# A nanobody against a GyrI-like protein

The target was the GyrI-like small molecule binding domain-containing protein of Syntrophobacter fumaroxidans.

Target sequence: MEPAAGVLVTTIDFKKQHKDLYRPPAGWPVLVDVPAMVFLMADGRGDPTKTPEFARTVETLFGIAYSLKSTFKKAGTFPDFVVPPLECLWWTDDSSSFSFRDLHSWRWTLMIRQPEHVEPVMVAEARKQLMVKKKDRALPDVRLEACEEGPAVQALHVGAYCDEHRTIEKMHALMMENGWIARGKHHEIYLNDPRRTVPEKLKTILRQPISRNE

Starting nanobody, numbered sequentially along the chain: QVQLVESGGGSVQAGGSLRLSCVASGDTLSINVYGWFRQAPGKEREGVAALIYLLFKTYYADSVKGRFTVSLDNAKNTVYLQMNSLKPEDTALYYCAAARGRHPFGSSDGDWEYWGQGTQVTVSA

Structure prediction before any mutation:
């Protein structure tokens, strides 16, 4: 279905609908309230630079997201959407599993936000179609999951990923100044493609959910 | 290059408290992980506490959980280990350690890169 003028120009574009969450000031952390959102999600672990699992999972998530977009456009039963940026949660195992001898215990959940009309059966079908198209029966598992971070500190990091500590320090300072305690997982939103963007121009939203136990 | 220097060790009776300090100098902006380790005579070195700056997370060995607290004063480049309710089995040489963390698109060997000289803690019954 092609959009008609006016009313059907309501293509879902999360970055435009939530500018306070997707367009923070560069390098200056702020408190935001992050509402419930629904994501394609896939888990993994380990150093992305040493195994292909991370990159393969990124490709699978985008393959599914674009398959869903194409299906909705052809069927005309749901609004079109702009595929939003890749996101990732980063954590290490809890204290019972934490290894003082191996700091490679990073866990990750790769995510792409979805409109609310996406259902688990649609994701499963899109994944099956992608397996056939790529001739790859061992694609990563992908689930559809709701997540609500609530109050969080976030900042826009401009620059190379290895320099994120500079932005993280400012987030720590804001949290300490206000007595806020870190909660949940370190969250990154990748606003541009590192394969097409020089490191100095990379833009990454850093987000840390907090508790107001002042 | 990062240099770590511990202080604050000493002798204390069981039930007492001590605060260890570790001053970091050099290229400290690249440090993402700080840790405290200890080694008693005839034993292997064991991890006690860690602070992962990027993740806003702290971790503790089960034997010290609830009694020890790791913290960082970024203005002083100093990591602390507050040790409360000390027990004779806490007697050891305590080392500060650090590693450059990385964004997941960067890499490290997963090893602690920098070590202090150690500070002795002795807890008498």
């Amino acid at each position: 279905m092609e959009p008609a003028a006016g009313v059907l120009v309501t293509t879902i574009d999360f970055k435009k609908q939530h500018k306070d969450l997707y367009r923070p000031p560069a390098g200056w952390p702020v408190l935001v309230d992050v509402p419930a959102m629904v994501f394609l999600m896939a888990d993994g672990r380990g150093d992305p630079t040493k195994t292909p699992e991370f990159a393969r999972t990124v490709e699978t998530l985008f393959g599914i997201a674009y398959s869903l977009k194409s299906t909705f456009k052809k069927a005309g039963t749901f609004p079109d959407f702009v595929v939003p940026p890749l996101e990732c949660l980063w954590w290490t195992d809890d204290s019972s599993s934490f290894s003082f001898r191996d700091l490679h215990s990073w866990r990750w959940t790769l995510m792409i936000r979805q409109p609310e009309h996406v259902e688990p059966v649609m994701v499963a079908e899109a994944r099956k179609q992608l397996m056939v198209k790529k001739k790859d029966r061992a694609l990563p598992d992908v689930r559809l999951e709701a997540c609500e971070e609530g109050p969080a500190v976030q900042a826009l990091h401009v620059g190379a990923y290895c320099d994120e500590h500079r932005t993280i320090e400012k987030m720590h300072a804001l949290m300490m100044e206000n007595g806020w305690i870190a909660r949940g997982k370190h969250h990154e939103i990748y606003l541009n493609d590192p394969r097409r963007t020089v490191p100095e121009k990379l833009k990454t939203i850093l987000r840390q959910p907090i508790s107001r136990n002042e | 290059q990062v240099q770590l220097v511990e202080s604050g060790g000493g002798s204390v009776q069981a039930g007492g408290s001590l605060r260890l300090s570790c001053v970091a100098s050099g290229d400290t902006l690249s440090i993402n992980v700080y840790g405290w380790f200890r080694q008693a005579p005839g034993k292997e070195r064991e991890g006690v506490a860690a602070l992962i700056y990027l993740l806003f997370k702290t971790y503790y060995a089960d034997s010290v959980k609830g009694r020890f607290t790791v913290s960082l004063d970024n203005a002083k480049n100093t990591v602390y280990l507050q040790m409360n309710s000390l027990k004779p089995e806490d007697t050891a040489l305590y080392y500060c350690a650090a590693a450059r963390g990385r964004h997941p698109f960067g890499s490290s060997d997963g090893d602690w890169e920098y070590w202090g000289q150690g500070t002795q803690v002795t807890v008498s019954a």

All structures here were computed, so every effect on binding is a prediction rather than a measurement.

## A50V/Y53L/Y59T

After A50V/Y53L/Y59T in CDR2, the binder was predicted to bind more loosely than the starting sequence, which remained the parent. Binder Y59 had hydrogen-bonded to target T92 and the D93 backbone; the shorter threonine lost these bonds. Leucine at 53 kept target H172 but gave up I168 and E169, while valine at 50 retained only target F100. Shrinking the two tyrosines probably outweighed the new polar links made by binder K57.

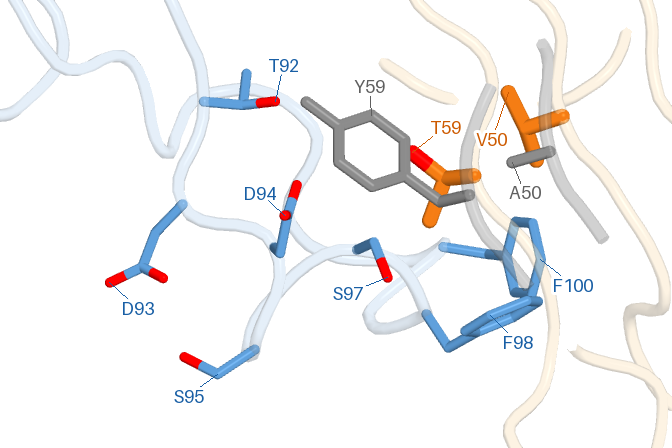
Y59T and A50V near target T92, D93, F98 and F100, with old side chains gray, new ones orange and target residues blue. Only one of the repeated predictions is pictured each time, with dashes for its possible hydrogen bonds; the text follows the consensus of the predictions, so the two can differ.

## L54I/F105K/D109N

Carrying L54I/F105K/D109N, the binder was expected to be about as strong as the parent sequence, which was retained. Isoleucine at CDR2 position 54 traded target W106 for E164 and gained a backbone hydrogen bond to H186. In CDR3, lysine at 105 kept target Y161 but lost F54 and Y190, and N109 added a backbone bond to target H104. Gains and losses may have canceled.

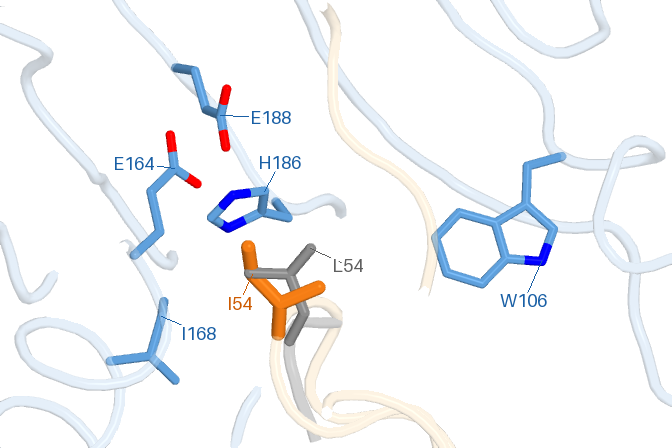
L54I beside target W106, E164, I168 and H186.

## L55I/F105Y/G110A

With L55I/F105Y/G110A in place, the parent sequence was predicted to remain the better binder. Binder L55 had nestled against target W90, W91, W106 and H186; isoleucine, which branches closer to the backbone, missed W90 and W91. Alanine at 110 lost glycine's main-chain hydrogen bond with target L103, and tyrosine at 105 exchanged target Y190 for P194. The losses at 55 and 110 were plausible causes.

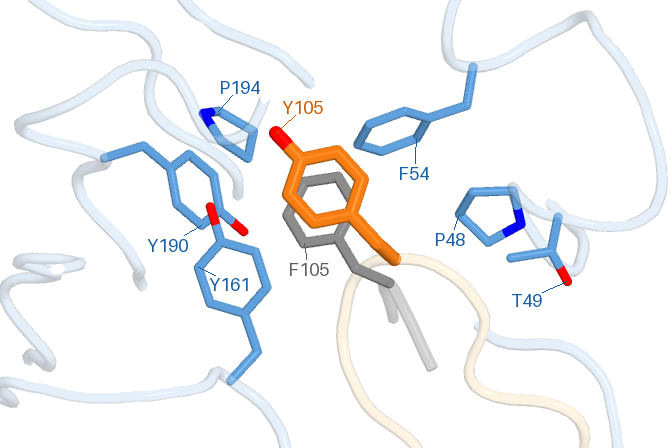
F105Y near target F54, Y161, Y190 and P194.

## N32I/F56N/Y59K/P104V

Grafting N32I/F56N/Y59K/P104V onto the parent sequence greatly loosened its predicted grip, and the variant was dropped. No reliable bound arrangement emerged, so only the old contacts could be read. Binder F56 had lain against target I168, H172, M175, A182 and Q208, Y59 had bonded to target T92, and P104 had rested on target W90. N32 had hardly engaged. Disturbing several anchors together probably cost too much.

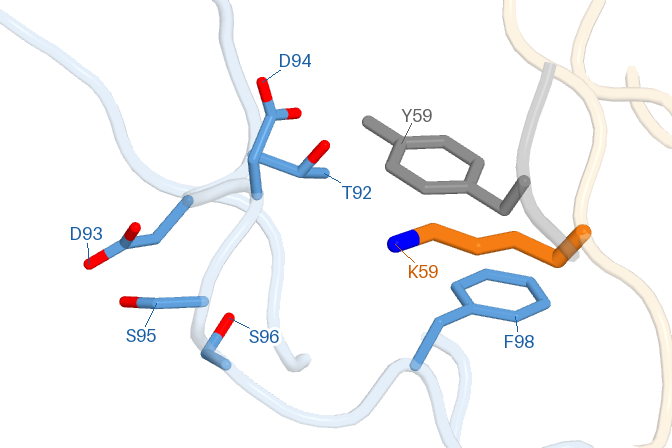
Y59K with target T92, D93, D94, S95 and F98.

## L29D/S30G/L54I

L29D/S30G/L54I raised predicted affinity, and this variant became the parent sequence. In CDR1, L29 had offered only a backbone hydrogen bond to target H165. Aspartate bonded to H165 and also formed a salt bridge with target R166, placing a negative charge beside a positive one. That pairing was the likeliest source of the gain, since position 30 stayed peripheral and I54 packed only against target I168.

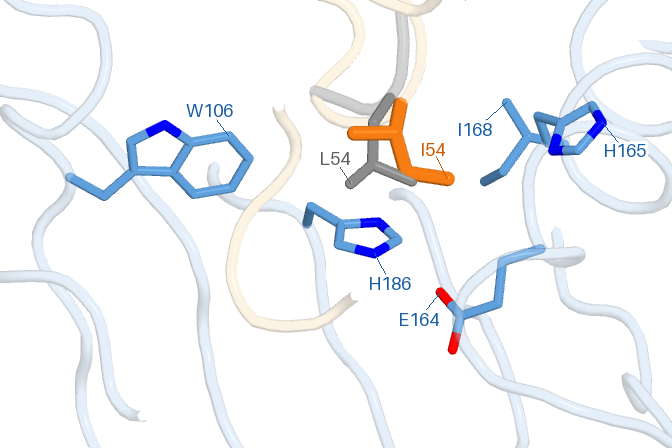
L54I beside target W106, H165, I168 and H186.

## D29T/V33I/F56N

Incorporating D29T/V33I/F56N reduced predicted affinity, leaving the parent sequence in place. Neutral threonine at 29 lost the salt bridge and merely grazed target R166. Small, polar asparagine at 56 kept target H172 and A182 but abandoned I168, M171, M175 and Q208, a largely hydrophobic pocket. Position 33 touched target L103 either way, so the other swaps probably explained the decline.

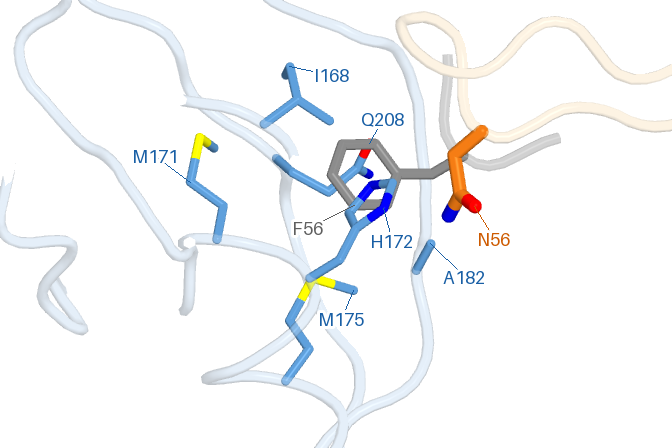
F56N among target I168, M171, H172, M175, A182 and Q208.

## Y53W/K57Q/S108G

After Y53W/K57Q/S108G, the binder was predicted to bind more tightly, and the swaps were carried forward. Tryptophan at 53 gave up packing on target I168 but kept H172 and added a hydrogen bond to E169, whose carboxylate suits an indole NH. Glutamine at 57 exchanged a bond to the target G184 backbone for packing on W91. Glycine at 108 lost a backbone bond to target H104. No swap could be credited alone.

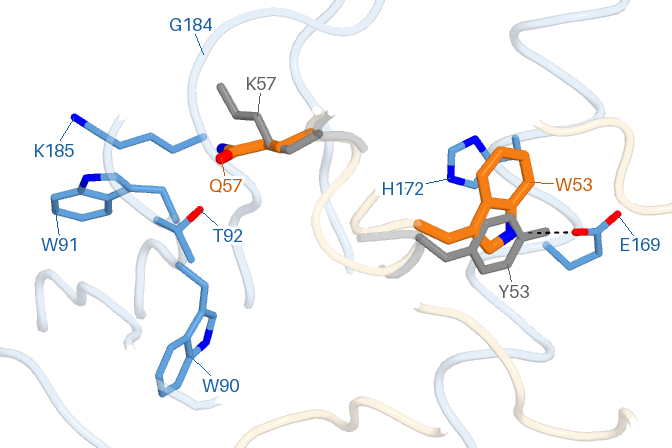
Y53W and K57Q near target W91, E169, H172 and G184.

## D29N/N32Y/W53F

Carrying D29N/N32Y/W53F, the binder was expected to be weaker than the parent sequence, which stood. Asparagine at 29 hydrogen-bonded to target H165 and R166 but lacked the charge for a salt bridge. Phenylalanine at 53 packed broadly along the same target helix yet could not donate a bond to E169. Y32 reached target W106, while binder F105 lost its aromatic partners. The added packing apparently did not repay these losses.

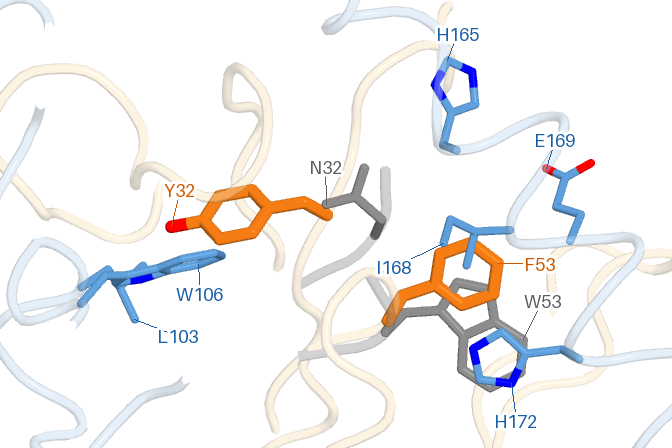
W53F and N32Y near target W106, H165, E169 and H172.

## I54L/F56W/P104L/G108N

Given I54L/F56W/P104L/G108N, the parent sequence was predicted to remain by far the better binder. Tryptophan at 56 kept phenylalanine's partners, added target A182 and H186, and hydrogen-bonded to Q208. Leucines at 54 and 104 both lost target W106, the latter reaching Y161 and Y190 instead, while binder F105 lost target P48, F54 and Y190. N108 stayed marginal. Crowding in CDR3 may have contributed.

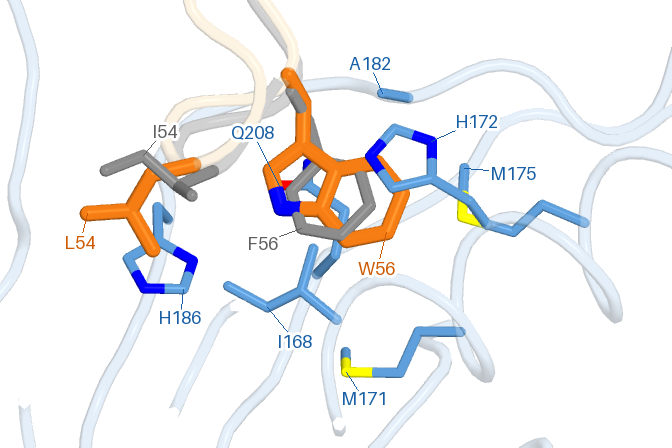
F56W and I54L among target I168, M175, H186 and Q208.

## W53Y/F56W/G108N

Grafting W53Y/F56W/G108N onto the parent sequence sharply loosened its modeled grip, and the swaps were discarded. Tyrosine at 53 lost the hydrogen bonds to target E169 and H172. W56 again touched more of the pocket, and N108 gained a backbone bond to target H104. Contacts alone did not explain so large a fall; the bulkier ring may have fitted poorly, although F56W was never separated from G108N.

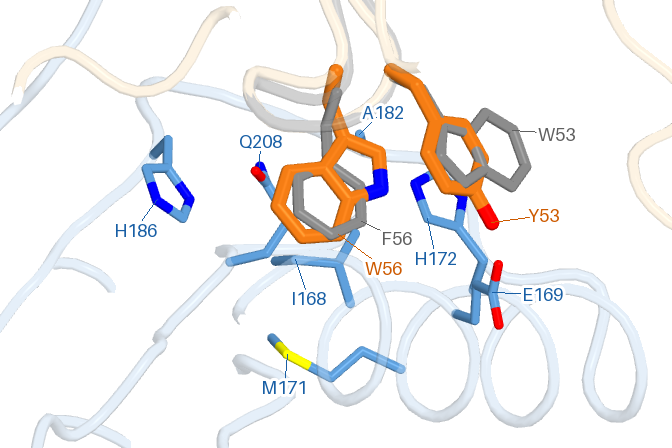
F56W and W53Y near target I168, E169, H172 and H186.

## D29L/I52L/I54V/G110S

D29L/I52L/I54V/G110S lowered predicted affinity, so the parent sequence was kept. Leucine at 29 packed on target H165 but forfeited the R166 salt bridge, as had the other neutral replacements. The smaller V54 lost target W106, which L52 picked up. Serine at 110 preserved the main-chain bond with target L103 and touched H104. The missing charge again seemed the simplest explanation.

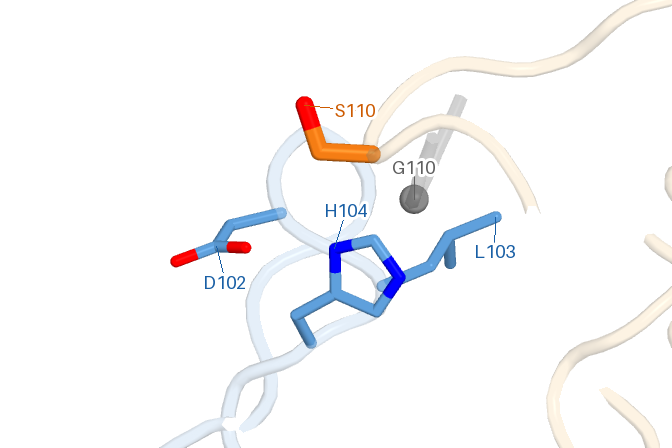
G110S beside target D102, L103 and H104.

## I54N/L55A/F56I/Y59F

Incorporating I54N/L55A/F56I/Y59F greatly reduced predicted affinity, and the variant was set aside. Alanine at 55 lost target W90, W91, W106 and H186, and isoleucine at 56 no longer reached target M171 or M175. Polar N54 shifted from target W106 and I168 to E169 and H172. Without its hydroxyl, F59 could not bond to target T92. CDR2 had apparently shed much of its hydrophobic fit.

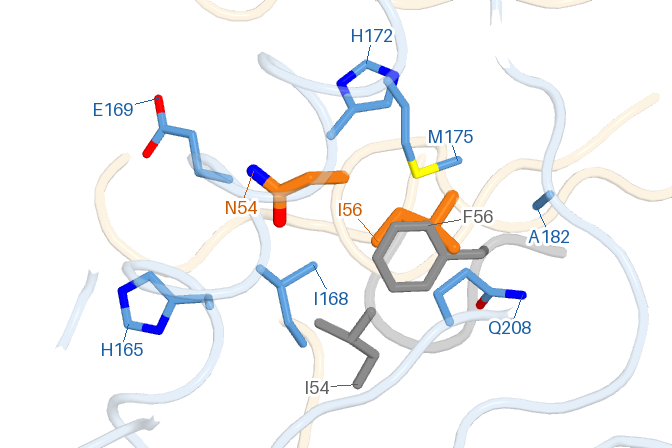
F56I and I54N near target I168, E169, H172 and M175.

## V33I/H103F/F105Y

After V33I/H103F/F105Y, the binder was predicted to bind much as before, and the parent sequence was unchanged. Binder H103 had hydrogen-bonded to target E188 and packed on Y161 and E164; phenylalanine settled against target W90 and W106 instead. Tyrosine at 105 kept only target Y161, and I33 still touched target L103. This stretch of CDR3 seemed to tolerate alternative arrangements.

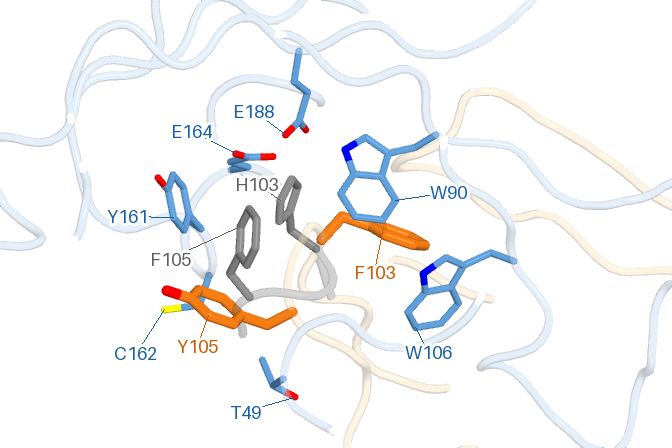
F105Y and H103F near target W90, W106, Y161 and E188.

## L55N/F56Y/F105Y

Carrying L55N/F56Y/F105Y, the binder was expected to be far weaker than the parent sequence, which was retained. Asparagine at 55 left the target's tryptophan cluster, and tyrosine at 56 only brushed target H172. Y105 gained a hydrogen bond to target Y190. Because F105Y had appeared in a variant with no predicted loss, the added polarity at 55 and 56 was the likelier cause.

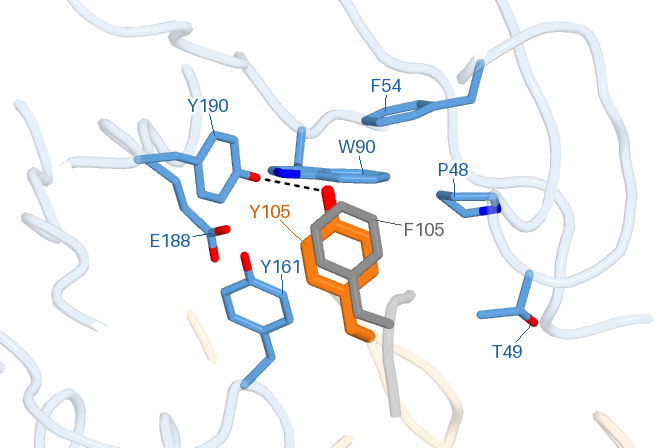
F105Y near target P48, F54, Y161 and Y190.

## F56Q/F105N/D109N

With F56Q/F105N/D109N introduced, the parent sequence was expected to remain much the stronger binder. Glutamine at 56 hydrogen-bonded to target H172 but lost I168, M171, M175 and Q208. Asparagine at 105 traded target P48 and F54 for bonds to E188 and Y190, while position 109 stayed peripheral. New hydrogen bonds apparently could not replace the burial of F56.

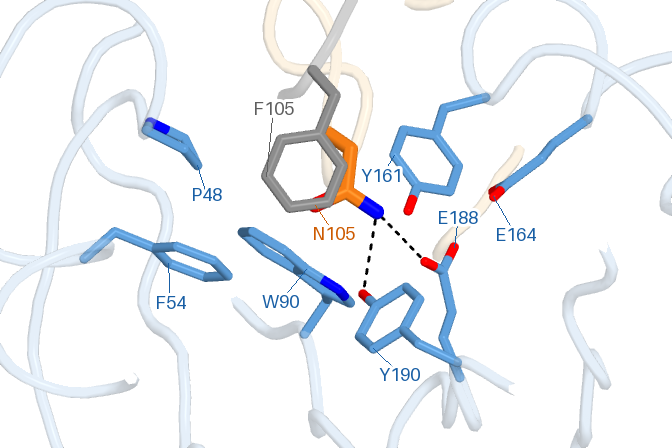
F105N near target P48, F54, E188 and Y190.

## V33I/A99V/G106S/S107I

Grafting V33I/A99V/G106S/S107I onto the parent sequence improved its predicted grip, making this the new parent. In CDR3, valine at 99 packed on target L103, which alanine had scarcely reached, and isoleucine at 107 covered target L103 and W106, where serine had made no lasting contact. I33 moved from target L103 to W106; binder position 106 remained free. Added hydrophobic bulk against this target loop probably drove the gain.

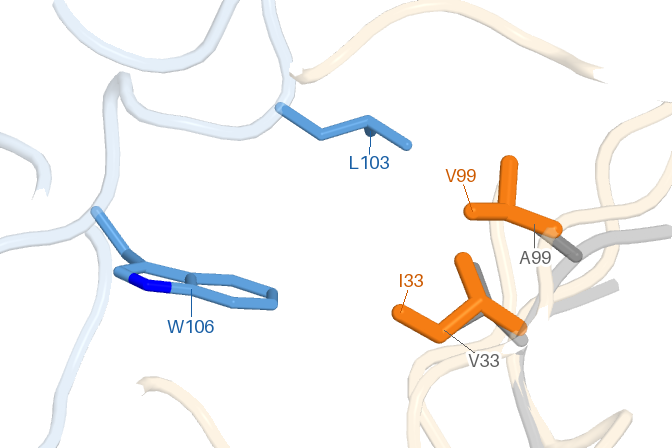
V33I and A99V beside target L103 and W106.

## I52N/G101A/S106G

I52N/G101A/S106G raised predicted affinity, and the swaps were kept. Asparagine at 52 gave up contact with target W106, A101 just grazed target H165, and the restored glycine at 106 skimmed target D47 and W106. These contacts did not explain the gain. The CDR3 loop may have resettled, since binder R102 gained a main-chain bond with target H165 and binder H103 reached target C162.

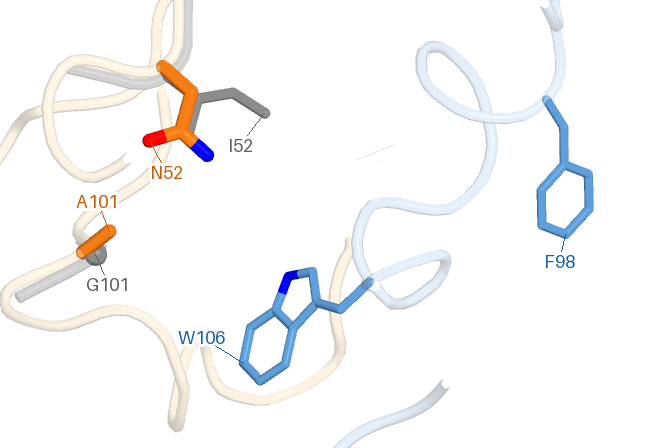
I52N and G101A with target F98 and W106.

## What the predictions favor

This last variant was the best overall, predicted to bind far better than the starting nanobody and modeled with a confident interface.

Final sequence: QVQLVESGGGSVQAGGSLRLSCVASGDTDGINIYGWFRQAPGKEREGVAALNWILFQTYYADSVKGRFTVSLDNAKNTVYLQMNSLKPEDTALYYCAAVRARHPFGIGDGDWEYWGQGTQVTVSA

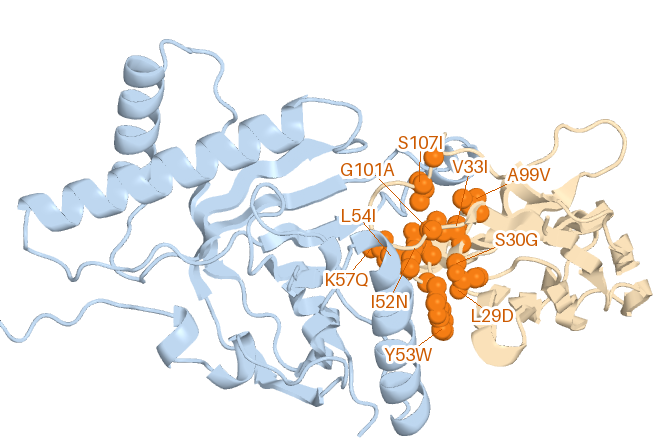
The final complex, with the target pale blue, the binder pale orange and side chains differing from the start as orange spheres.

The predictions favored a hydrophobic CDR2 core: phenylalanine at binder position 56 against target I168, M171, H172 and M175, and leucine at 55 against target W90, W91 and H186. Every variant that replaced either fared worse, though always alongside other swaps.

Around this core, they favored matched polar groups: aspartate at 29 for target R166, tryptophan at 53 for target E169 and H172, and tyrosine at 59 for target T92. Branched hydrophobic side chains at 99 and 107 suited the target loop bearing L103 and W106. Binder positions 103 and 105 appeared more forgiving.

The models argued against neutralizing D29, removing the Y59 hydroxyl, reshaping L55, or making position 56 smaller, larger or more polar, even when doing so added contacts.